Engineer: The target is a DUF5615 domain-containing protein from Halobacteria, with this sequence: MSTGLYCDESIWTPVADGLRRRGWTVHTAREEETLGDPDREQLRYAIENDWTPLMFDDDFLSLVEGDGLDHYGAIYVRQSGRKIGDVVKAVDSHLQDRADDDTSIHYL

The starting binder is a nanobody: QLQLVESGGGLVQAGGSMRLSCAASRNISNLAVGWHRQAPGKQRELVAKIQYGRPTYADSVKGRFTISRDNTKNTVYLQMNSLKVEDTAVYYCAAQERFKPEIYWGQGTQVTVSS

Folding the sequences together gives this model.
């Protein structure tokens, strides 16, 4: 089954790496070669692959909140003013408890 | 550390029905769940899954099979109707944590459809 997080360019590379070290499946815009694509197209790409967007970008968040695109849930995470390890822990803790049918937007 | 145990397989005549069950050793509410099958000499193929709370099906079984789950009983079901000889296979229960690559598999249960 296809699974994982989709990290747009707003997510710090060490955060994505930290999540991978904790065993989470993470896909990045750079690796998927979607870097530089319009935000709507990146969101569509992630949804079509059954991935959950992990983002810090307010423009991306606005698309998820107000756009007509269906999604299977999303995670907005605040990185500013936080240590990398604390951001990783917040995301990790959320992922461990998230129900399969939880398709809502979560703010961390 | 998740164990999956299938039951309900057996012999059935074409056109008949059968229900498979998959008992999980713990709560499965955070898991994608599904059924795969492997016919002799063929690769294992996805039959049905529930992911993000949404069921999806292989084209070959649409309209005949129904996947469901009961999270309070930690059980996944596959209702198979209008069975065909081509449905003969070992059926495997599978589960996957939403954001992890590991897939947990059951031991399989044989379904044999005779004409």
């Amino acid at each position: 089954m296809s699974t994982g997080l989709y990290c747009d360019e707003s997510i710090w590379t060490p955060v994505a790496d930290g999540l991978r070290r904790r065993g989470w499946t993470v896909h990045t815009a750079r690796e998927e070669e979607t870097l530089g694509d319009p935000d709507r197209e990146q969101l569509r790409y992630a949804i079509e692959n059954d991935w959950t967007p992990l983002m810090f970008d307010d423009d991306f968040l606005s698309l998820v909140e107000g756009d007509g695109l269906d999604h299977y849930g999303a995670i907005y995470v605040r990185q500013s003013g936080r240590k990398i390890g604390d951001v990783v822990k917040a995301v990790d803790s959320h992922l461990q408890d998230r129900a399969d049918d939880d398709t809502s937007i979560h703010y961390l | 550390q998740l164990q999956l145990v299938e039951s309900g397989g057996g012999l059935v005549q074409a056109g008949g029905s059968m229900r498979l069950s998959c008992a999980a050793s713990r709560n499965i509410s955070n898991l994608a769940v599904g059924w795969h099958r492997q016919a002799p000499g063929k690769q294992r193929e996805l039959v049905a899954k529930i992911q993000y709370g949404r069921p999806t099906y292989a084209d070959s079984v649409k309209g005949r099979f129904t996947i469901s789950r009961d999270n309070t009983k930690n059980t996944v079901y596959l209702q198979m109707n209008s069975l065909k000889v081509e449905d003969t296979a070992v059926y495997y229960c599978a589960a996957q944590e939403r954001f992890k690559p590991e897939i947990y598999w059951g031991q399989g249960t044989q379904v044999t459809v005779s004409s």

Where is the site?

Analyst: Mostly on loops, with some helix and strand. It spans target Met1 to Leu5, Arg22 to Thr25, Asp50 to Thr52, Tyr72, Leu95 to Asp101, and Thr103. Numbering runs sequentially along each chain, without an antibody scheme. All structures and binding effects here are predicted rather than measured.

Engineer: What happens with threonine in place of the binder's Arg98, in CDR3?

Analyst: It scores about level with the start, which remains the parent sequence. Arginine hydrogen-bonds to the backbone of target Tyr72, Ala99, Asp100 and Asp102, but lies near the target's own positive Arg98. Threonine simply bonds to target Asp100. Relief from repulsion may offset the lost bonds.

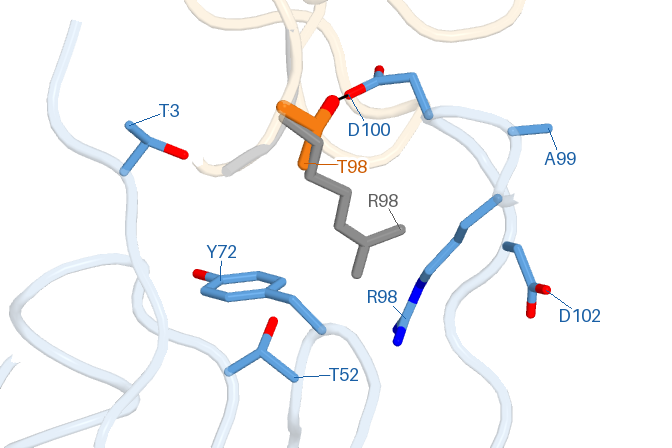
Threonine (orange) in place of binder Arg98 (gray), with target residues including Arg98 and Asp100 (blue). The close-ups each come from a single predicted structure, whose polar contacts are dashed; the description keeps to bonds found in a majority of the models.

Engineer: And aspartate in place of Lys49, in CDR2?

Analyst: That comes out behind in the prediction and is dropped. Either residue rests against target Met1, but binder Arg98 and Phe99 lose their packing with target Arg98. A negative charge may be unwelcome near target Asp50.

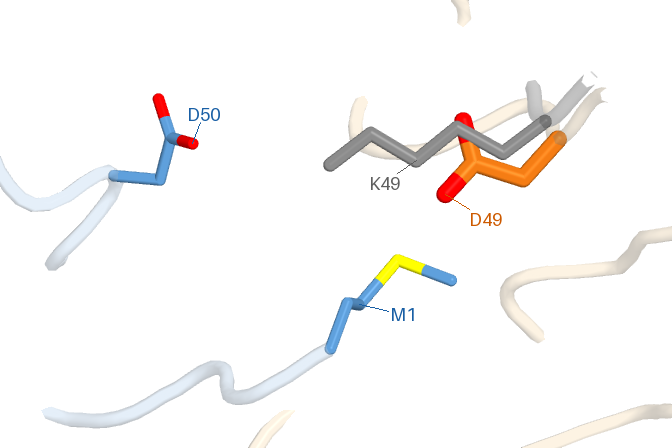
Aspartate in place of Lys49, with target Met1 and Asp50.

Engineer: What about alanine in place of Gly53 with tyrosine in place of Arg54, both in CDR2?

Analyst: The calculation shows no clear preference, so the parent sequence stays. Position 53 trades a backbone hydrogen bond to target Asp100 for packing against Asp101, and position 54 lets go of target Tyr72. Binder Ser29 also loses its bond to Asp100, while binder Asn30 meets target Ala99. The gains and losses may cancel.

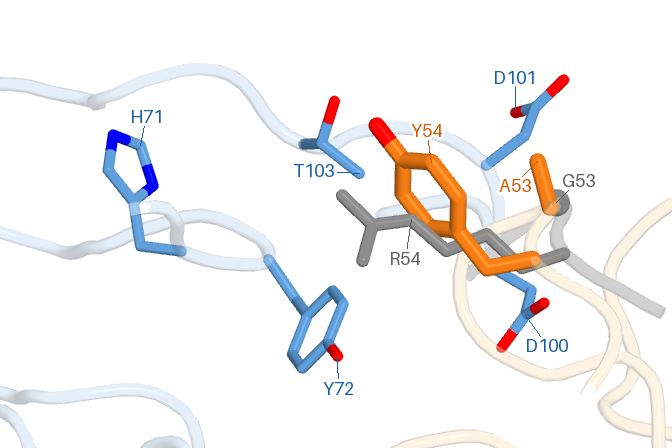
Alanine and tyrosine in place of Gly53 and Arg54, with target Tyr72, Asp100 and Asp101.

Engineer: This round has phenylalanine in place of Leu31, in CDR1, and glycine in place of binder Arg98. How does it fare?

Analyst: The pair comes out ahead in the prediction and becomes the parent sequence. Position 31 only grazes target Asp100 either way. Glycine gives up arginine's hydrogen bonds and just brushes target Thr3 and Trp24. Removing the charge or freeing the loop might help, but threonine also removed the charge without a gain, and neither change can be credited alone.

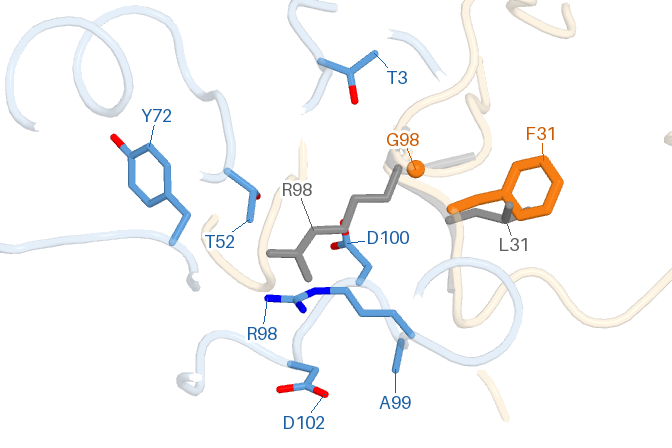
Glycine and phenylalanine in place of binder Arg98 and Leu31, with target Thr3, Arg98 and Asp100.

Engineer: Glutamine in place of Lys100, in CDR3?

Analyst: It scores far below the parent sequence and is discarded. Lysine lies against target Trp24, whereas the variant cannot be placed reliably. A long, positive side chain may suit that aromatic ring.

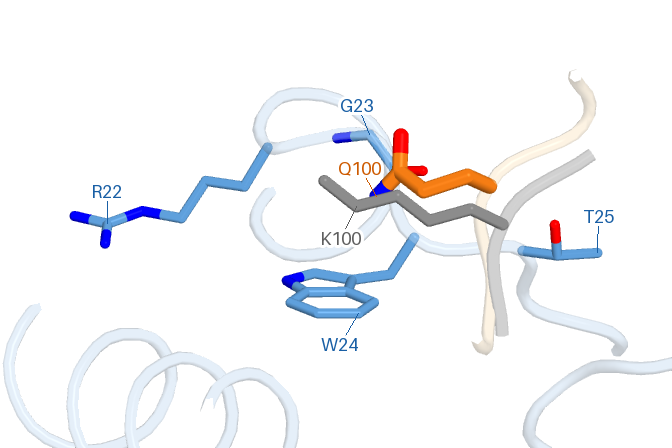
Glutamine in place of Lys100, overlaid on the parent's pose, with target Gly23 and Trp24.

Engineer: How does leucine do in place of Phe99, next door?

Analyst: It is expected to be a weaker binder, so phenylalanine stays. The ring nestles among target Gly4, Leu5, Trp24, Thr52, Leu95 and Arg98. Leucine keeps the backbone hydrogen bonds to target Thr3 and Thr25 but no longer reaches Thr52 or Arg98, suggesting that it underfills this largely hydrophobic pocket.

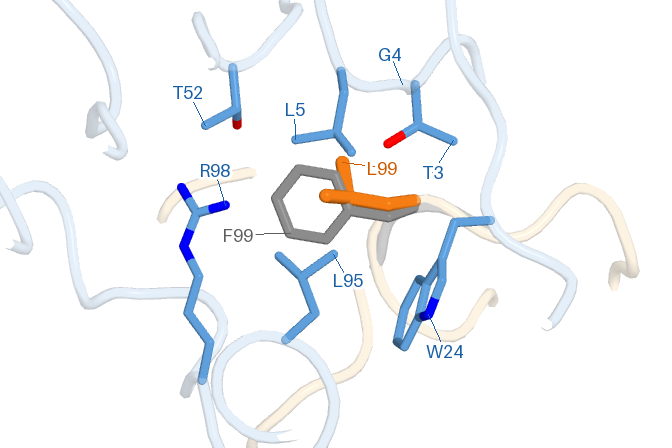
Leucine in place of Phe99, with target Leu5, Trp24, Thr52, Leu95 and Arg98.

Engineer: And leucine in place of Gln51, in CDR2, with glutamine in place of Phe99?

Analyst: The calculation strongly disfavors the pair, and neither is kept. In the parent, Gln51 hydrogen-bonds to the backbone of target Ser2 and Phe99 fills the pocket. Leucine's side chain cannot make that bond, and glutamine is polar for such a pocket. No dependable complex emerges, and either change could be responsible.

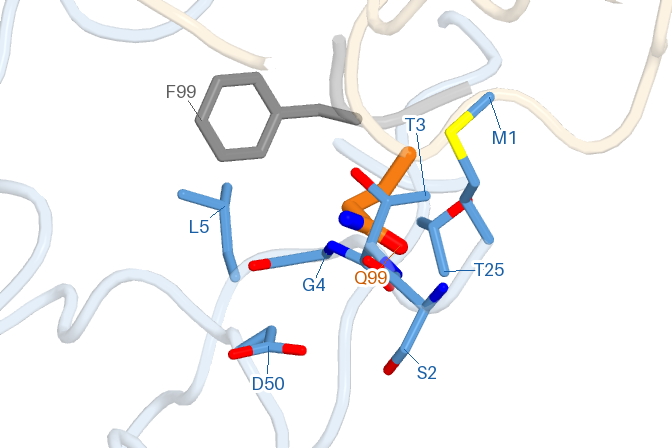
Glutamine in place of Phe99, overlaid on the parent's pose, with target Gly4, Leu5 and Thr25.

Engineer: What does phenylalanine do in place of Arg54?

Analyst: It comes out far behind in the prediction, so arginine remains. Arginine both packs against and hydrogen-bonds to target Tyr72. Phenylalanine cannot supply that bond, which may matter, and its placement is uncertain.

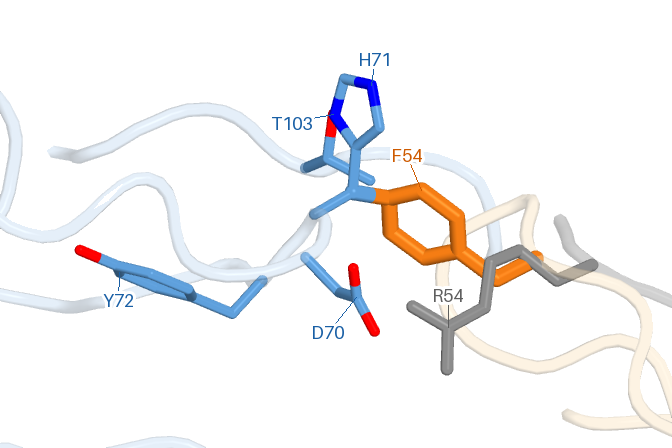
Phenylalanine in place of Arg54, with target His71, Tyr72 and Thr103.

Engineer: And glutamate in place of Arg54?

Analyst: It is expected to be a much weaker binder and is set aside. No trustworthy arrangement replaces arginine's contact with target Tyr72. Repulsion from target Asp70 is possible but would not explain phenylalanine. Tyrosine was also tolerated alongside Ala53 in the starting design, so the need for arginine may depend on the surrounding sequence.

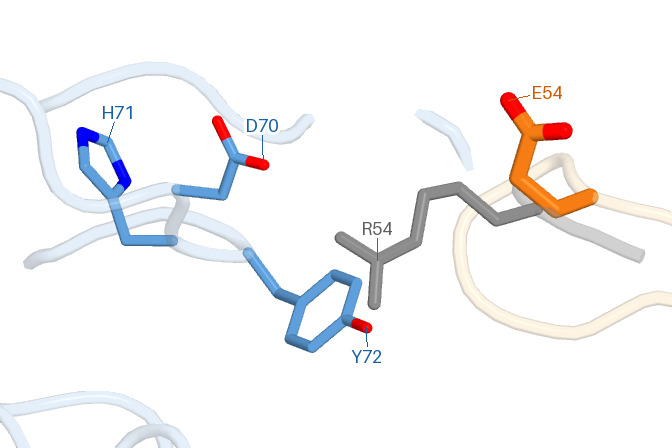
Glutamate in place of Arg54, with target Asp70, His71 and Tyr72.

Engineer: Arginine in place of Ile50, also in CDR2?

Analyst: That scores far below the parent sequence, which stands. Isoleucine hardly meets target Asp100, and the variant has no convincing binding position, so contacts don't explain the result. Isoleucine may support the nanobody's own structure.

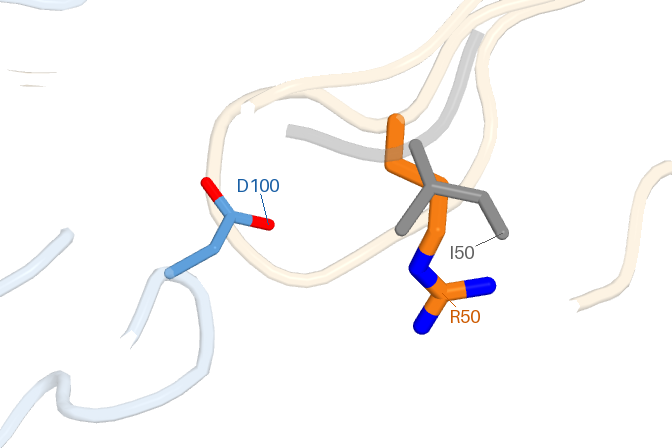
Arginine in place of Ile50, overlaid on the parent's pose, with target Asp100.

Engineer: What about lysine in place of Asn30, in CDR1?

Analyst: The calculation favors it, and it joins the parent sequence. Asparagine only skims target Gln96, Arg98, Ala99 and Asp100. Lysine hydrogen-bonds to the backbone of target Gln96 and leans on target Arg98, probably thanks to its longer reach.

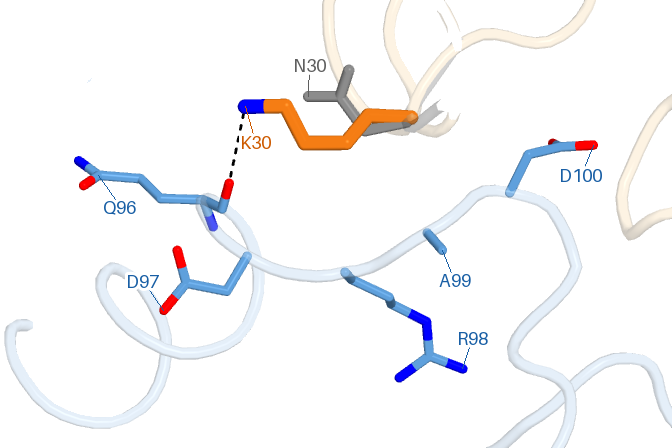
Lysine in place of Asn30, with target Gln96 through Asp100.

Engineer: Valine in place of Lys100?

Analyst: Valine comes out behind in the prediction and is not kept. Both residues pack against target Trp24, so the contacts show no clear cause. As with glutamine, lost length or positive charge could be the cost.

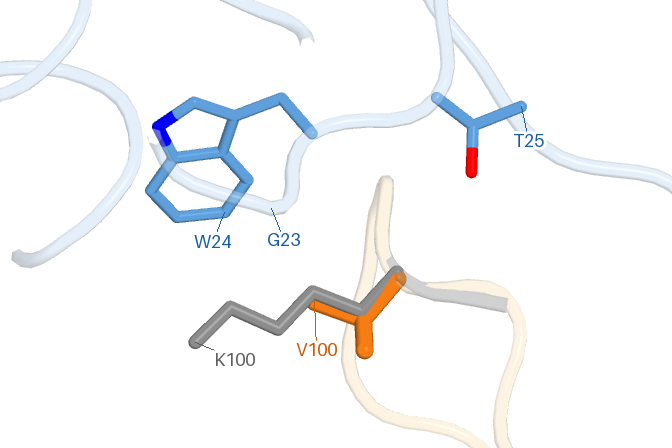
Valine in place of Lys100, with target Gly23, Trp24 and Thr25.

Engineer: How does the round with asparagine in place of Phe99 go?

Analyst: It is heavily disfavored by the calculation, leaving the parent sequence unchanged. Asparagine bonds to the backbone of target Arg22 and touches Gly23 and Trp24, forfeiting most pocket contacts and the bonds to target Thr3 and Thr25. The parent's salt bridge between binder Lys49 and target Asp50 also disappears. A small polar residue apparently cannot anchor the loop.

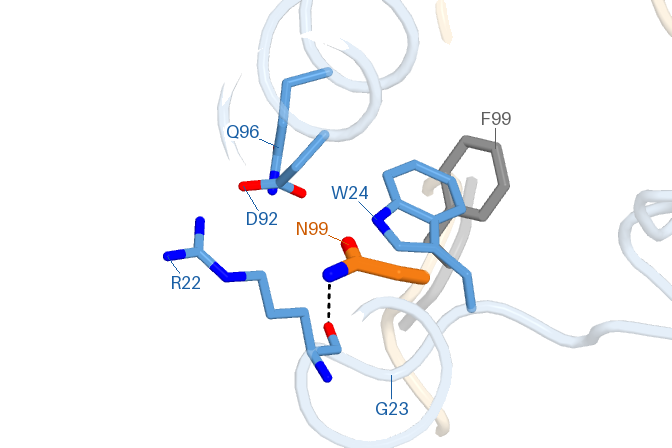
Asparagine in place of Phe99, the parent overlaid on the new pose, with target Arg22, Gly23 and Trp24.

Engineer: And arginine in place of Glu97, in CDR3?

Analyst: This is expected to be a stronger binder and becomes the parent sequence. Glutamate has no lasting target contact, while arginine hydrogen-bonds to the backbone of target Leu95 and Gln96. Binder Lys100 also gains a bond to the backbone of target Arg22 and contact with Gly23. Arginine can donate to backbone carbonyls as glutamate cannot, a likely reason for the gain.

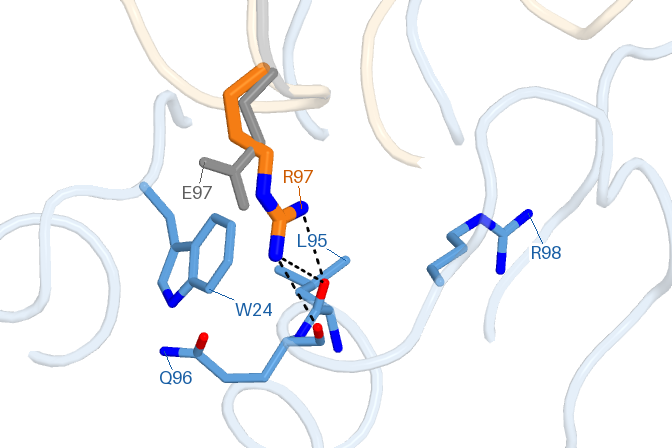
Arginine in place of Glu97, with target Trp24, Leu95, Gln96 and Arg98.

Engineer: What of valine in place of Ser29, in CDR1, with lysine in place of Tyr52, in CDR2?

Analyst: Together they score far below the parent sequence and are dropped. Both original residues bond to target Asp100 through their backbones. Tyr52 also packs against target Asp50 and Tyr72 and bonds to Asp50's backbone. The variant finds no reliable fit. Losing the ring is a plausible cause, but the two effects cannot be separated.

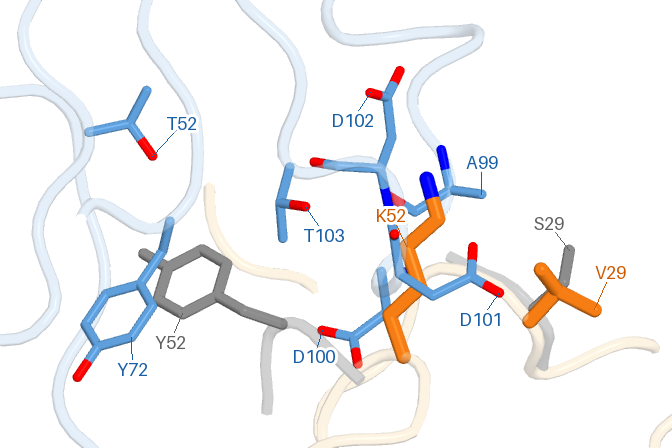
Lysine and valine in place of Tyr52 and Ser29, overlaid on the parent's pose, with target Tyr72 and Asp100.

Engineer: Tyrosine in place of Phe31, in CDR1?

Analyst: The prediction is about even, so phenylalanine is retained. Either ring makes only glancing contact with target Asp100, and the added hydroxyl seems to find no partner on the target.

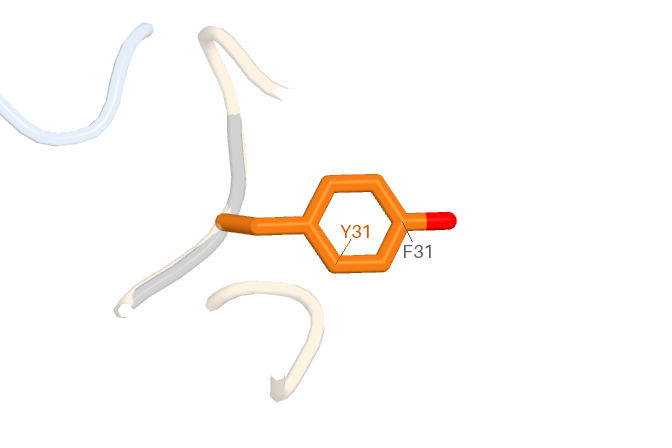
Tyrosine in place of Phe31, with no target residue near enough to draw.

Engineer: Which design is best overall?

Analyst: The one carrying Lys30, Phe31, Arg97 and Gly98. It scores far above the start, with a confidently predicted interface. Its sequence is: QLQLVESGGGLVQAGGSMRLSCAASRNISKFAVGWHRQAPGKQRELVAKIQYGRPTYADSVKGRFTISRDNTKNTVYLQMNSLKVEDTAVYYCAAQRGFKPEIYWGQGTQVTVSS

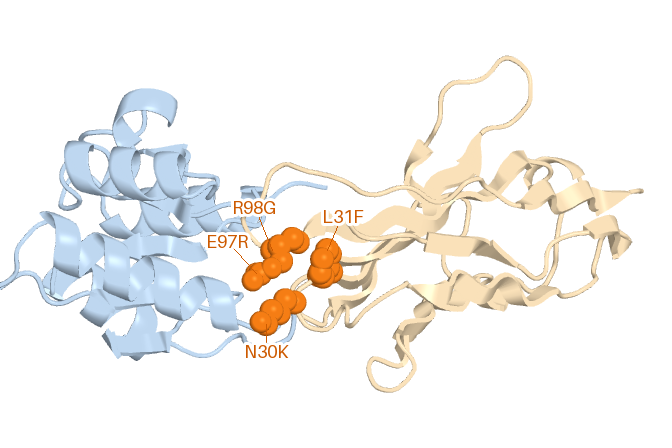
The final complex, with the target pale blue, the binder pale orange and side chains that differ from the start as orange spheres.

Engineer: So what does this target want from a binder?

Analyst: The predictions favor a large hydrophobic ring at binder position 99, filling the pocket around target Leu5, Trp24 and Leu95. They also favor long, positive hydrogen-bond donors: Lys30 and Arg97 reaching the backbone around target Gln96, Lys100 beside target Trp24, Lys49 paired with target Asp50, and Arg54 at target Tyr72.

Binder Ser29, Tyr52 and Gly53 hold target Asp100 through their backbones, framework Arg69 forms a salt bridge with it, and binder Gln51 bonds to target Ser2, though no round isolates these contributions. Binder Phe31 and Gly98 are favored as a pair.

The predictions argue against smaller or polar residues at binder position 99, acidic ones at 49, 54 or 97, phenylalanine at 54, shorter neutral residues at 100, and arginine in place of Ile50.